# Nanobody substitutions against a Halorhodospira GCN5-related N-acetyltransferase

Target sequence: MEYMQLRPTSPEDLDFVRAVESAPENAEFVEQWTLAEHQACLRASSCAHFILETGRPLRAVGYAILQDVDHPDGTVLLRRIAIAGKGRGYGRRAVRALVEYVFTELGGQRLWLSVLTRNRRALRLYRDLGFADDPQAPPTHGSRILLLERRAERQ

Starting nanobody, numbered sequentially: EVQLLESGGGEVQPGGSLRLSCAASGFAFRLYAMSWYRQAPGKQREWVSIILQSGRTEYAESVKGRFTISRDNAKNTLYLQMSSLRAEDTAVYYCARHNLYFPSDGSGSVAYWGQGTLVTVKP

Folding the sequences together gives this model.
């Protein structure tokens, strides 16, 4: 069975994280953080920073950031996901793992994200996984707010 | 490097109370679901309770209403407050850390155990 491990990021991983986020295949779609911004996320109780690992032996294939993980109403933001070596299904596996973590381990109620409209691959991936437009989101130009709600019978 | 060190076990009379603690180190405690298990002499290890990172809790039917699980993420510590103790609660109690592999392969989701602390409820 295909799986993804979410390993909490340590300071020693940050060279890898910044290399992945600045890689040409990612740089046009993901916000670039400074080293200090990544370090702050590692320490903040509201932020979860993960290295995405898979394979035998396990190897790093990307990273992801969740924010508002301690929000009382259970609304969690998928702030960023960036994959090394796109086209191998790692993105889909990673988003599935993050959804499961939020709903089963974290106890969240909703997972939302913002995605650039020109990022057609990511839009298709999120829609295939059940994310839908947030009807409460204000209009934006160039991006979309997508939302996935926890389903009681799924857990 | 992962360490889970249970404490607080001992002998207690029926109807009594005890508080167990589990000191965690070597991992990012706040990002993991944590649970308690127990094993009575000659029995299989059984699940007692779980607390999620959010603080949400679940309990085995046999302890519901009598036991309270809690966590202090600032102190990297998991607790089990036990009250209305009965002879059948006599067991070694184990702290457990869950996996972050997804999808999980199911009933083996616990990745690490402590060494346990003995609770004896006198007859």
């Amino acid at each position: 069975m295909e799986y993804m491990q979410l390993r909490p990021t340590s300071p020693e991983d940050l060279d890898f994280v910044r290399a992945v986020e600045s890689a040409p295949e990612n740089a046009e779609f993901v916000e670039q953080w400074t080293l200090a911004e990544h370090q702050a996320c590692l320490r903040a109780s509201s932020c979860a920073h993960f290295i995405l690992e898979t394979g035998r032996p396990l190897r790093a294939v990307g990273y992801a950031i969740l924010q508002d993980v301690d929000h009382p109403d259970g609304t969690v933001l998928l702030r960023r996901i960036a994959i090394a070596g796109k086209g191998r299904g790692y993105g889909r596996r990673a988003v599935r793992a993050l959804v499961e973590y939020v709903f089963t381990e974290l106890g969240g109620q909703r997972l939302w994200l913002s995605v650039l409209t020109r990022n057609r691959r990511a839009l298709r991936l999120y829609r295939d996984l059940g994310f839908a437009d947030d009807p409460q989101a204000p209009p934006t130009h160039g991006s979309r707010i997508l939302l996935l709600e926890r389903r009681a019978e799924r857990q | 490097e992962v360490q889970l060190l249970e404490s607080g076990g001992g002998e207690v009379q029926p109807g009594g109370s005890l508080r167990l603690s589990c000191a965690a180190s070597g991992f990012a405690f706040r990002l993991y679901a944590m649970s308690w298990y127990r094993q009575a002499p000659g029995k299989q290890r059984e699940w007692v309770s779980i607390i999620l990172q959010s603080g949400r809790t679940e309990y085995a039917e046999s302890v519901k209403g009598r036991f309270t699980i809690s966590r202090d993420n600032a102190k990297n510590t998991l607790y089990l407050q036990m009250s209305s103790l009965r002879a059948e609660d006599t067991a070694v109690y184990y702290c457990a850390r869950h996996n972050l592999y997804f999808p999980s392969d199911g009933s083996g989701s616990v990745a690490y155990w402590g060494q346990g602390t003995l609770v004896t409820v006198k007859p």

All structures and binding effects here come from computational models, not measurements.

1. Q: In the starting design, our initial reference, binder Leu100 lies against target Leu6 and Tyr101, and binder Tyr101 against target Tyr3 and Gln5. Would L100Q+Y101M be predicted to bind less well? A: Yes, far less well, so the reference stands. No reliable pose emerges. Burying polar glutamine may be costly, though the two effects cannot be separated.

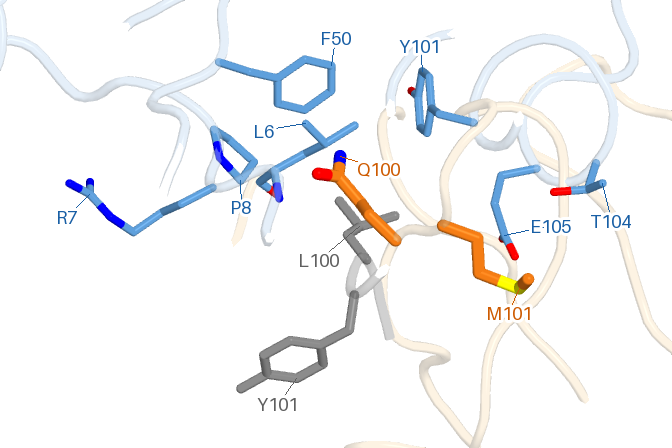
L100Q+Y101M overlaid on the reference pose near target Leu6 and Tyr101, with old side chains gray, new ones orange and target residues blue. Dashes in these pictures mark polar contacts in a single prediction; the discussion ignores those that don't recur across predictions.

2. Q: Binder Leu100 and Phe102, in CDR3, form backbone hydrogen bonds with target Leu6 and Met4, respectively. Is L100Y+F102W predicted to bind more strongly? A: No, far more weakly. The binder cannot be placed confidently, perhaps because two enlarged side chains crowd the site.

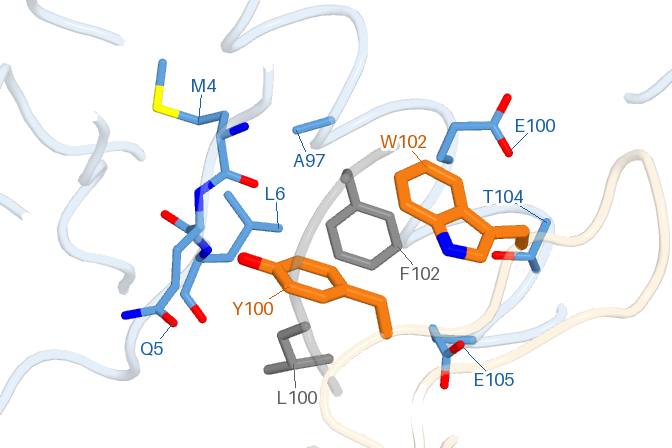
L100Y+F102W overlaid near target Met4, Leu6 and Ala97.

3. Q: Binder Ser54 hydrogen-bonds to the target's Leu106 backbone, while binder Phe102 contacts target Leu6, Ala97, Glu100, Tyr101 and Glu105. In what direction, if any, would S54T+F102M move predicted binding? A: Sharply downward. The pose is uncertain, but flexible methionine may substitute poorly for a flat ring.

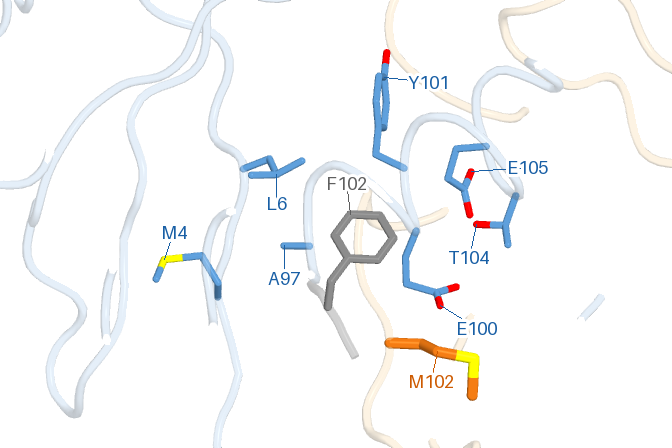
F102M overlaid near target Leu6, Ala97 and Tyr101.

4. Q: Binder Gln53 hydrogen-bonds with target Glu105 and Leu106, and binder Arg56 sits near the like-charged target Arg150. Would Q53N+R56V be expected to bind less well? A: Yes, much less well. No dependable pose explains why; any relief of charge repulsion is apparently outweighed.

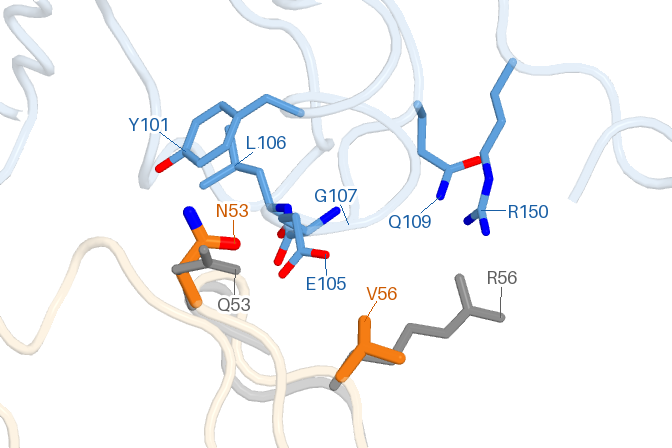
Q53N+R56V overlaid near target Glu105, Leu106 and Arg150.

5. Q: Binder Gln53 rests against target Glu105 and Leu106, and binder Pro103 against target Met1 and Tyr3. Is Q53P+P103G predicted to bind more strongly? A: Yes, far more strongly, and it becomes the reference. Pro53 still meets target Glu105, while Gly103 only grazes the target. Binder Ser54 takes over the backbone hydrogen bond to Glu105 and trades its bond to Leu106 for packing. Proline may brace CDR2, or glycine may relax CDR3.

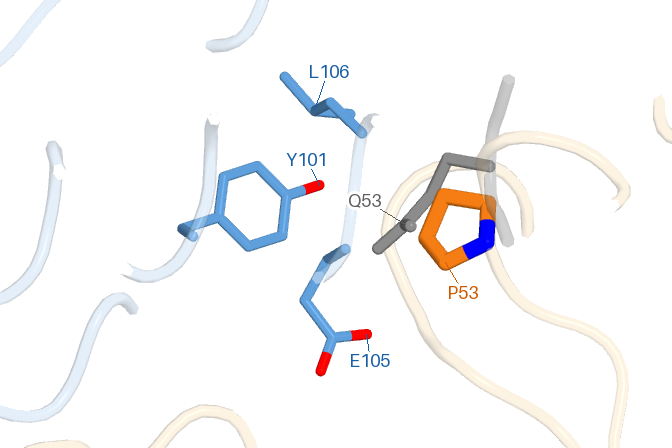
Q53P beside target Tyr101, Glu105 and Leu106.

6. Q: Binder Tyr101 now hydrogen-bonds to target Gln5 and touches target Leu58, while binder Ser104 meets target Tyr3. Which way, if any, would Y101M+S104W move predicted binding? A: Upward, giving a new reference. Met101 lies across target Tyr3 and Gln5, whereas Trp104 merely brushes Tyr3. Pliable methionine may fit this surface better, which also points to L100Q as the likelier problem in design 1.

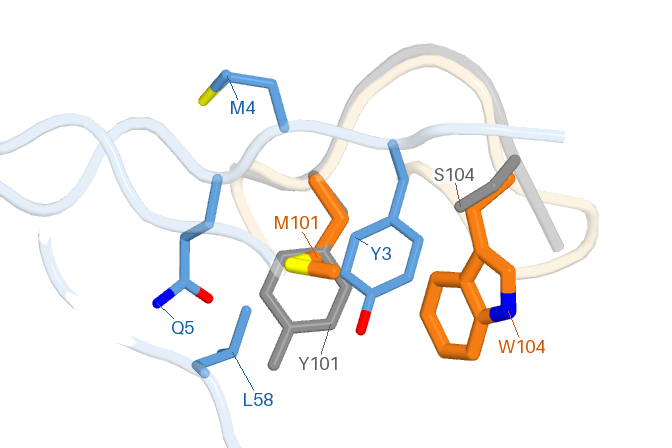
Y101M+S104W beside target Tyr3, Gln5 and Leu58.

7. Q: In CDR1, binder Ala28 touches target Pro8, and binder Arg30 hydrogen-bonds to the target backbone at Ala44, Ser45 and Cys47. Would A28F+R30T bind less well in the model? A: Yes, far less well. No convincing pose results. Threonine is probably too short to replace arginine's bonds, and phenylalanine may add crowding.

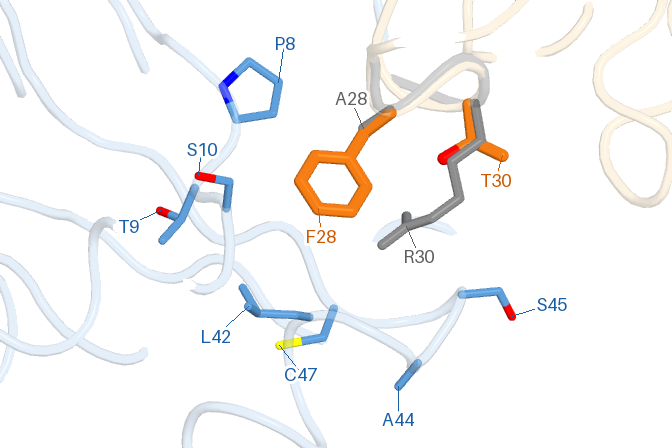
A28F+R30T overlaid near target Pro8, Ala44, Ser45 and Cys47.

8. Q: Binder Leu52 skims target Thr104 and Glu105, while binder Phe102 nestles among target Leu6, Ala97, Glu100 and Tyr101. Is L52T+F102W predicted to bind more strongly? A: No, much more weakly. Trp102 keeps the same partners and Thr52 contacts target Glu105, so the contacts do not explain the drop. Tryptophan is suspect, having also featured in design 2.

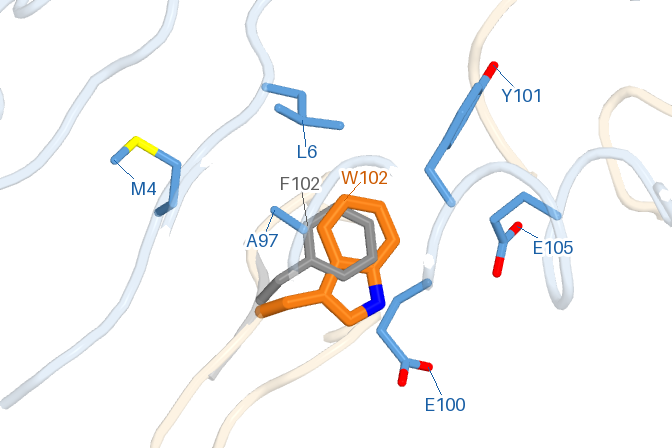
F102W among target Leu6, Ala97, Glu100 and Tyr101.

9. Q: Binder Phe29 has no consistent target contact, while binder Met101 covers target Tyr3 and Gln5. In what direction, if any, would F29L+M101N move computed binding? A: Steeply downward. The pose is unresolved. Phe29 may support CDR1 from within, and asparagine offers less nonpolar surface than methionine.

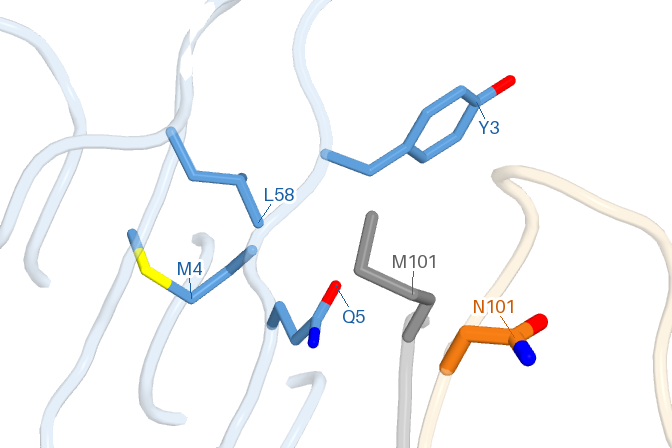
M101N near target Tyr3 and Gln5.

10. Q: Binder Ala28 meets target Pro8, and binder Leu52 hardly reaches target Thr104 and Glu105. Would A28T+L52R be predicted to bind less well? A: No, it is predicted to bind better and becomes the reference. Thr28 retains the Pro8 contact, and Arg52 forms a salt bridge with target Glu105. That charge pairing is the likelier cause, although neither substitution is tested alone.

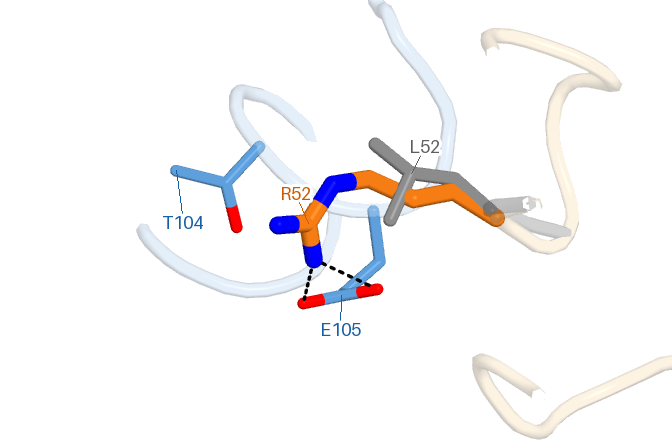
L52R beside target Thr104 and Glu105.

11. Q: Binder Tyr32 leans on target Pro8, while binder Ser54 bonds to the target's Glu105 backbone and touches its Leu106. Is Y32K+S54L predicted to bind more strongly? A: No, far more weakly. No trustworthy pose appears. Charged lysine may suit proline's ring poorly, and leucine may overfill serine's place.

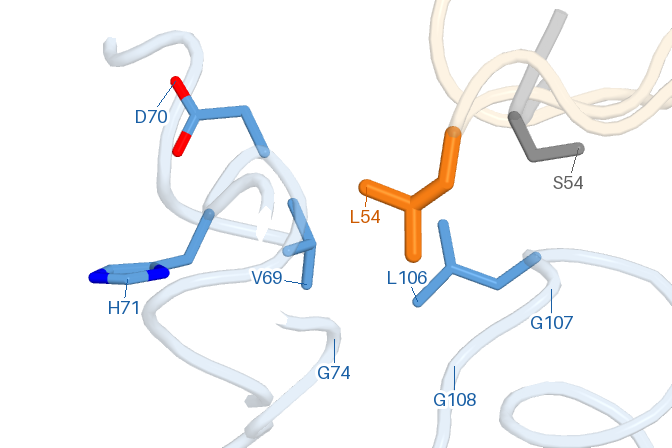
S54L near target Leu106 and Gly107.

12. Q: Binder Leu31 contacts target Pro8, Ala48 and Phe50, and binder Leu100 contacts target Leu6, Pro8 and Tyr101. Which way, if any, would L31D+L100V move predicted binding? A: Far downward. Placement is uncertain, but aspartate would bring charge into a hydrophobic patch, and valine has less reach than leucine.

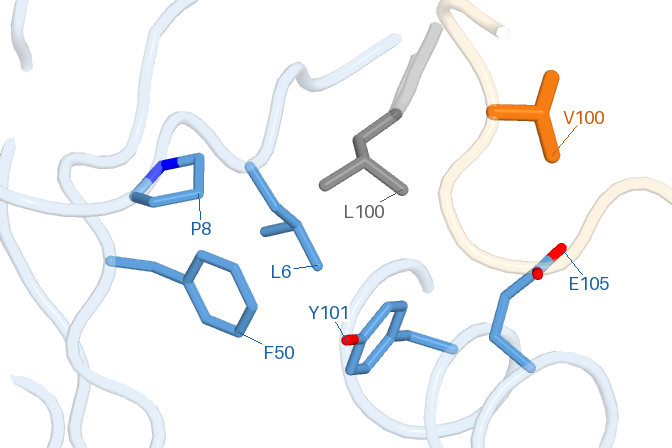
L100V overlaid near target Leu6, Pro8 and Tyr101.

13. Q: Binder Arg30 bonds to the target backbone at Ala44, Ser45 and Cys47, as binder Arg56 does at Thr104. Would R30V+R56K be expected to bind less well? A: Yes, much less well. The pose shifts, and neither new residue holds a steady contact. Valine's side chain cannot donate hydrogen bonds, and lysine's charge apparently cannot stand in for arginine's geometry.

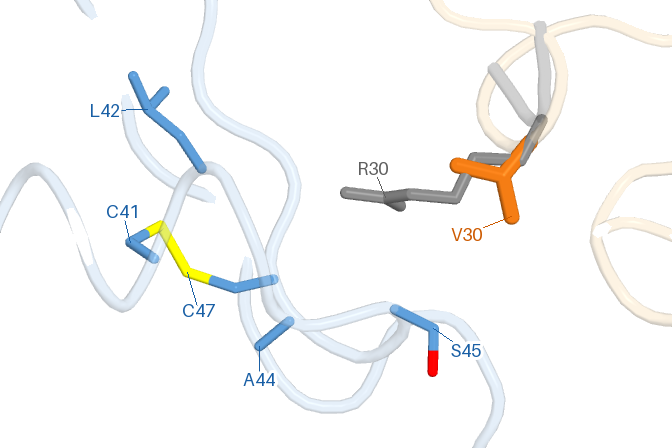
R30V near target Ala44, Ser45 and Cys47.

14. Q: Binder Tyr32 and Leu100 both touch target Pro8, with Leu100 also against target Leu6 and Tyr101. Is Y32V+L100F predicted to bind more strongly? A: No, more weakly. Val32 still meets Pro8, but Phe100 reaches target Ala97 and Glu100, while binder Phe102 loses target Leu6 and Tyr101. The two rings seem to compete for one site.

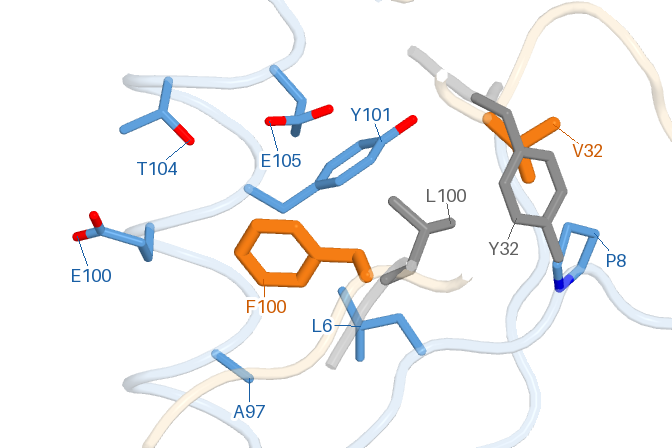
Y32V+L100F beside target Leu6, Pro8, Ala97 and Tyr101.

15. Q: Binder Asn99 makes no lasting target contact, while binder Met101 rests on target Tyr3 and Gln5. In what direction, if any, would N99S+M101D move modelled binding? A: Sharply downward. No clear pose emerges. Aspartate may be costly to strip of water here, or Asn99 may help shape CDR3.

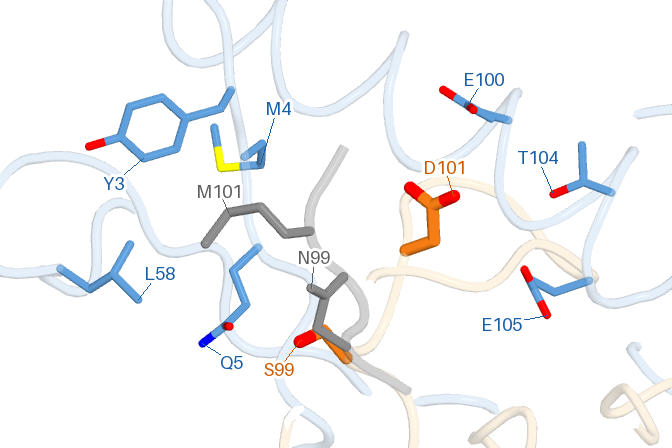
N99S+M101D overlaid near target Tyr3, Gln5 and Glu100.

16. Q: Binder Tyr32 contacts target Pro8, and binder Met101 contacts target Tyr3 and Gln5. Would Y32L+M101N be predicted to bind less well? A: Yes, less well. Leu32 keeps the Pro8 contact, but binder Thr28 and Leu100 lose theirs, and Asn101 only brushes target Met4 and Gln5. Looser packing may outweigh contacts gained elsewhere.

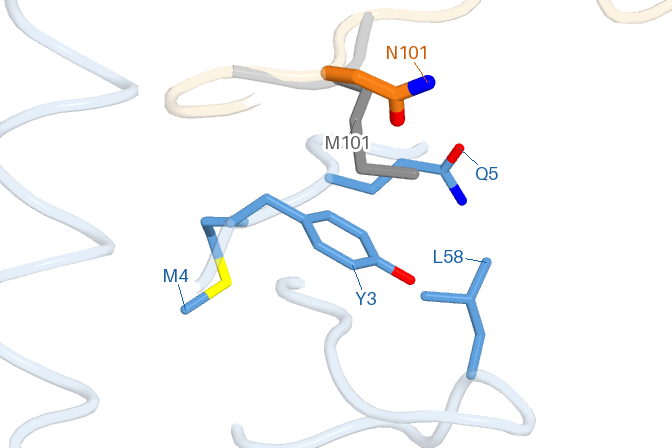
M101N near target Met4 and Gln5.

17. Q: With binder Tyr32 again on target Pro8, and binder Met101 on target Tyr3 and Gln5, is Y32F+M101N predicted to bind more strongly? A: No, far more weakly. Both new residues keep those partners, so the contacts leave the loss unexplained. Every design with Asn101 or Asp101 falls behind, suggesting that short polar side chains suit this position poorly.

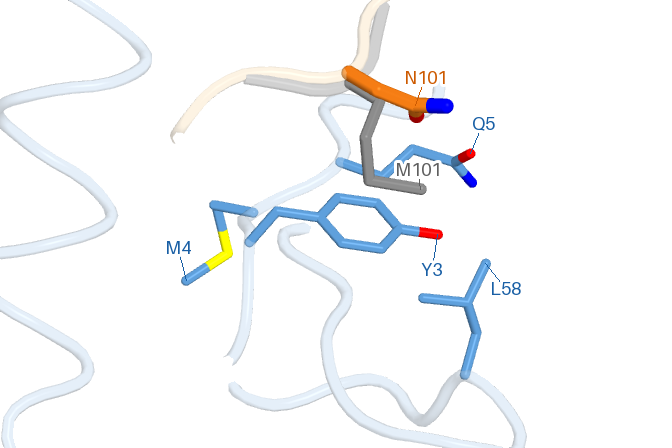
M101N beside target Tyr3, Gln5 and Leu58.

Design 10 is the best overall. It carries A28T+L52R+Q53P+Y101M+P103G+S104W and is predicted to bind far better than the start, with a confidently modelled interface.

Final sequence: EVQLLESGGGEVQPGGSLRLSCAASGFTFRLYAMSWYRQAPGKQREWVSIIRPSGRTEYAESVKGRFTISRDNAKNTLYLQMSSLRAEDTAVYYCARHNLMFGWDGSGSVAYWGQGTLVTVKP

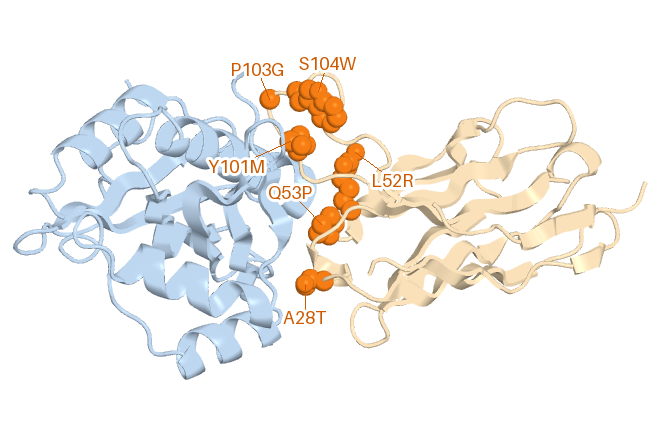
The final complex, with the target pale blue, the binder pale orange and side chains that differ from the start as orange spheres.

Because the substitutions come in pairs, preferences at single positions are inferences. In the binder's CDR3, the predictions favor Leu100 and Phe102, which pair with the target backbone and fit against target Leu6 and Tyr101. They also favor flexible, nonpolar Met101, alongside Gly103 and Trp104. In CDR1, they favor Arg30 for donating hydrogen bonds to the target backbone, with a small residue at 28, hydrophobic Leu31 and aromatic Tyr32 around target Pro8. In CDR2, they favor positive Arg52 opposite target Glu105, rigid Pro53, small Ser54 and hydrogen-bonding Arg56. They disfavor larger rings at binder positions 100 and 102, polar replacements at 31 and 100, short polar residues at 101, and the loss of Arg30.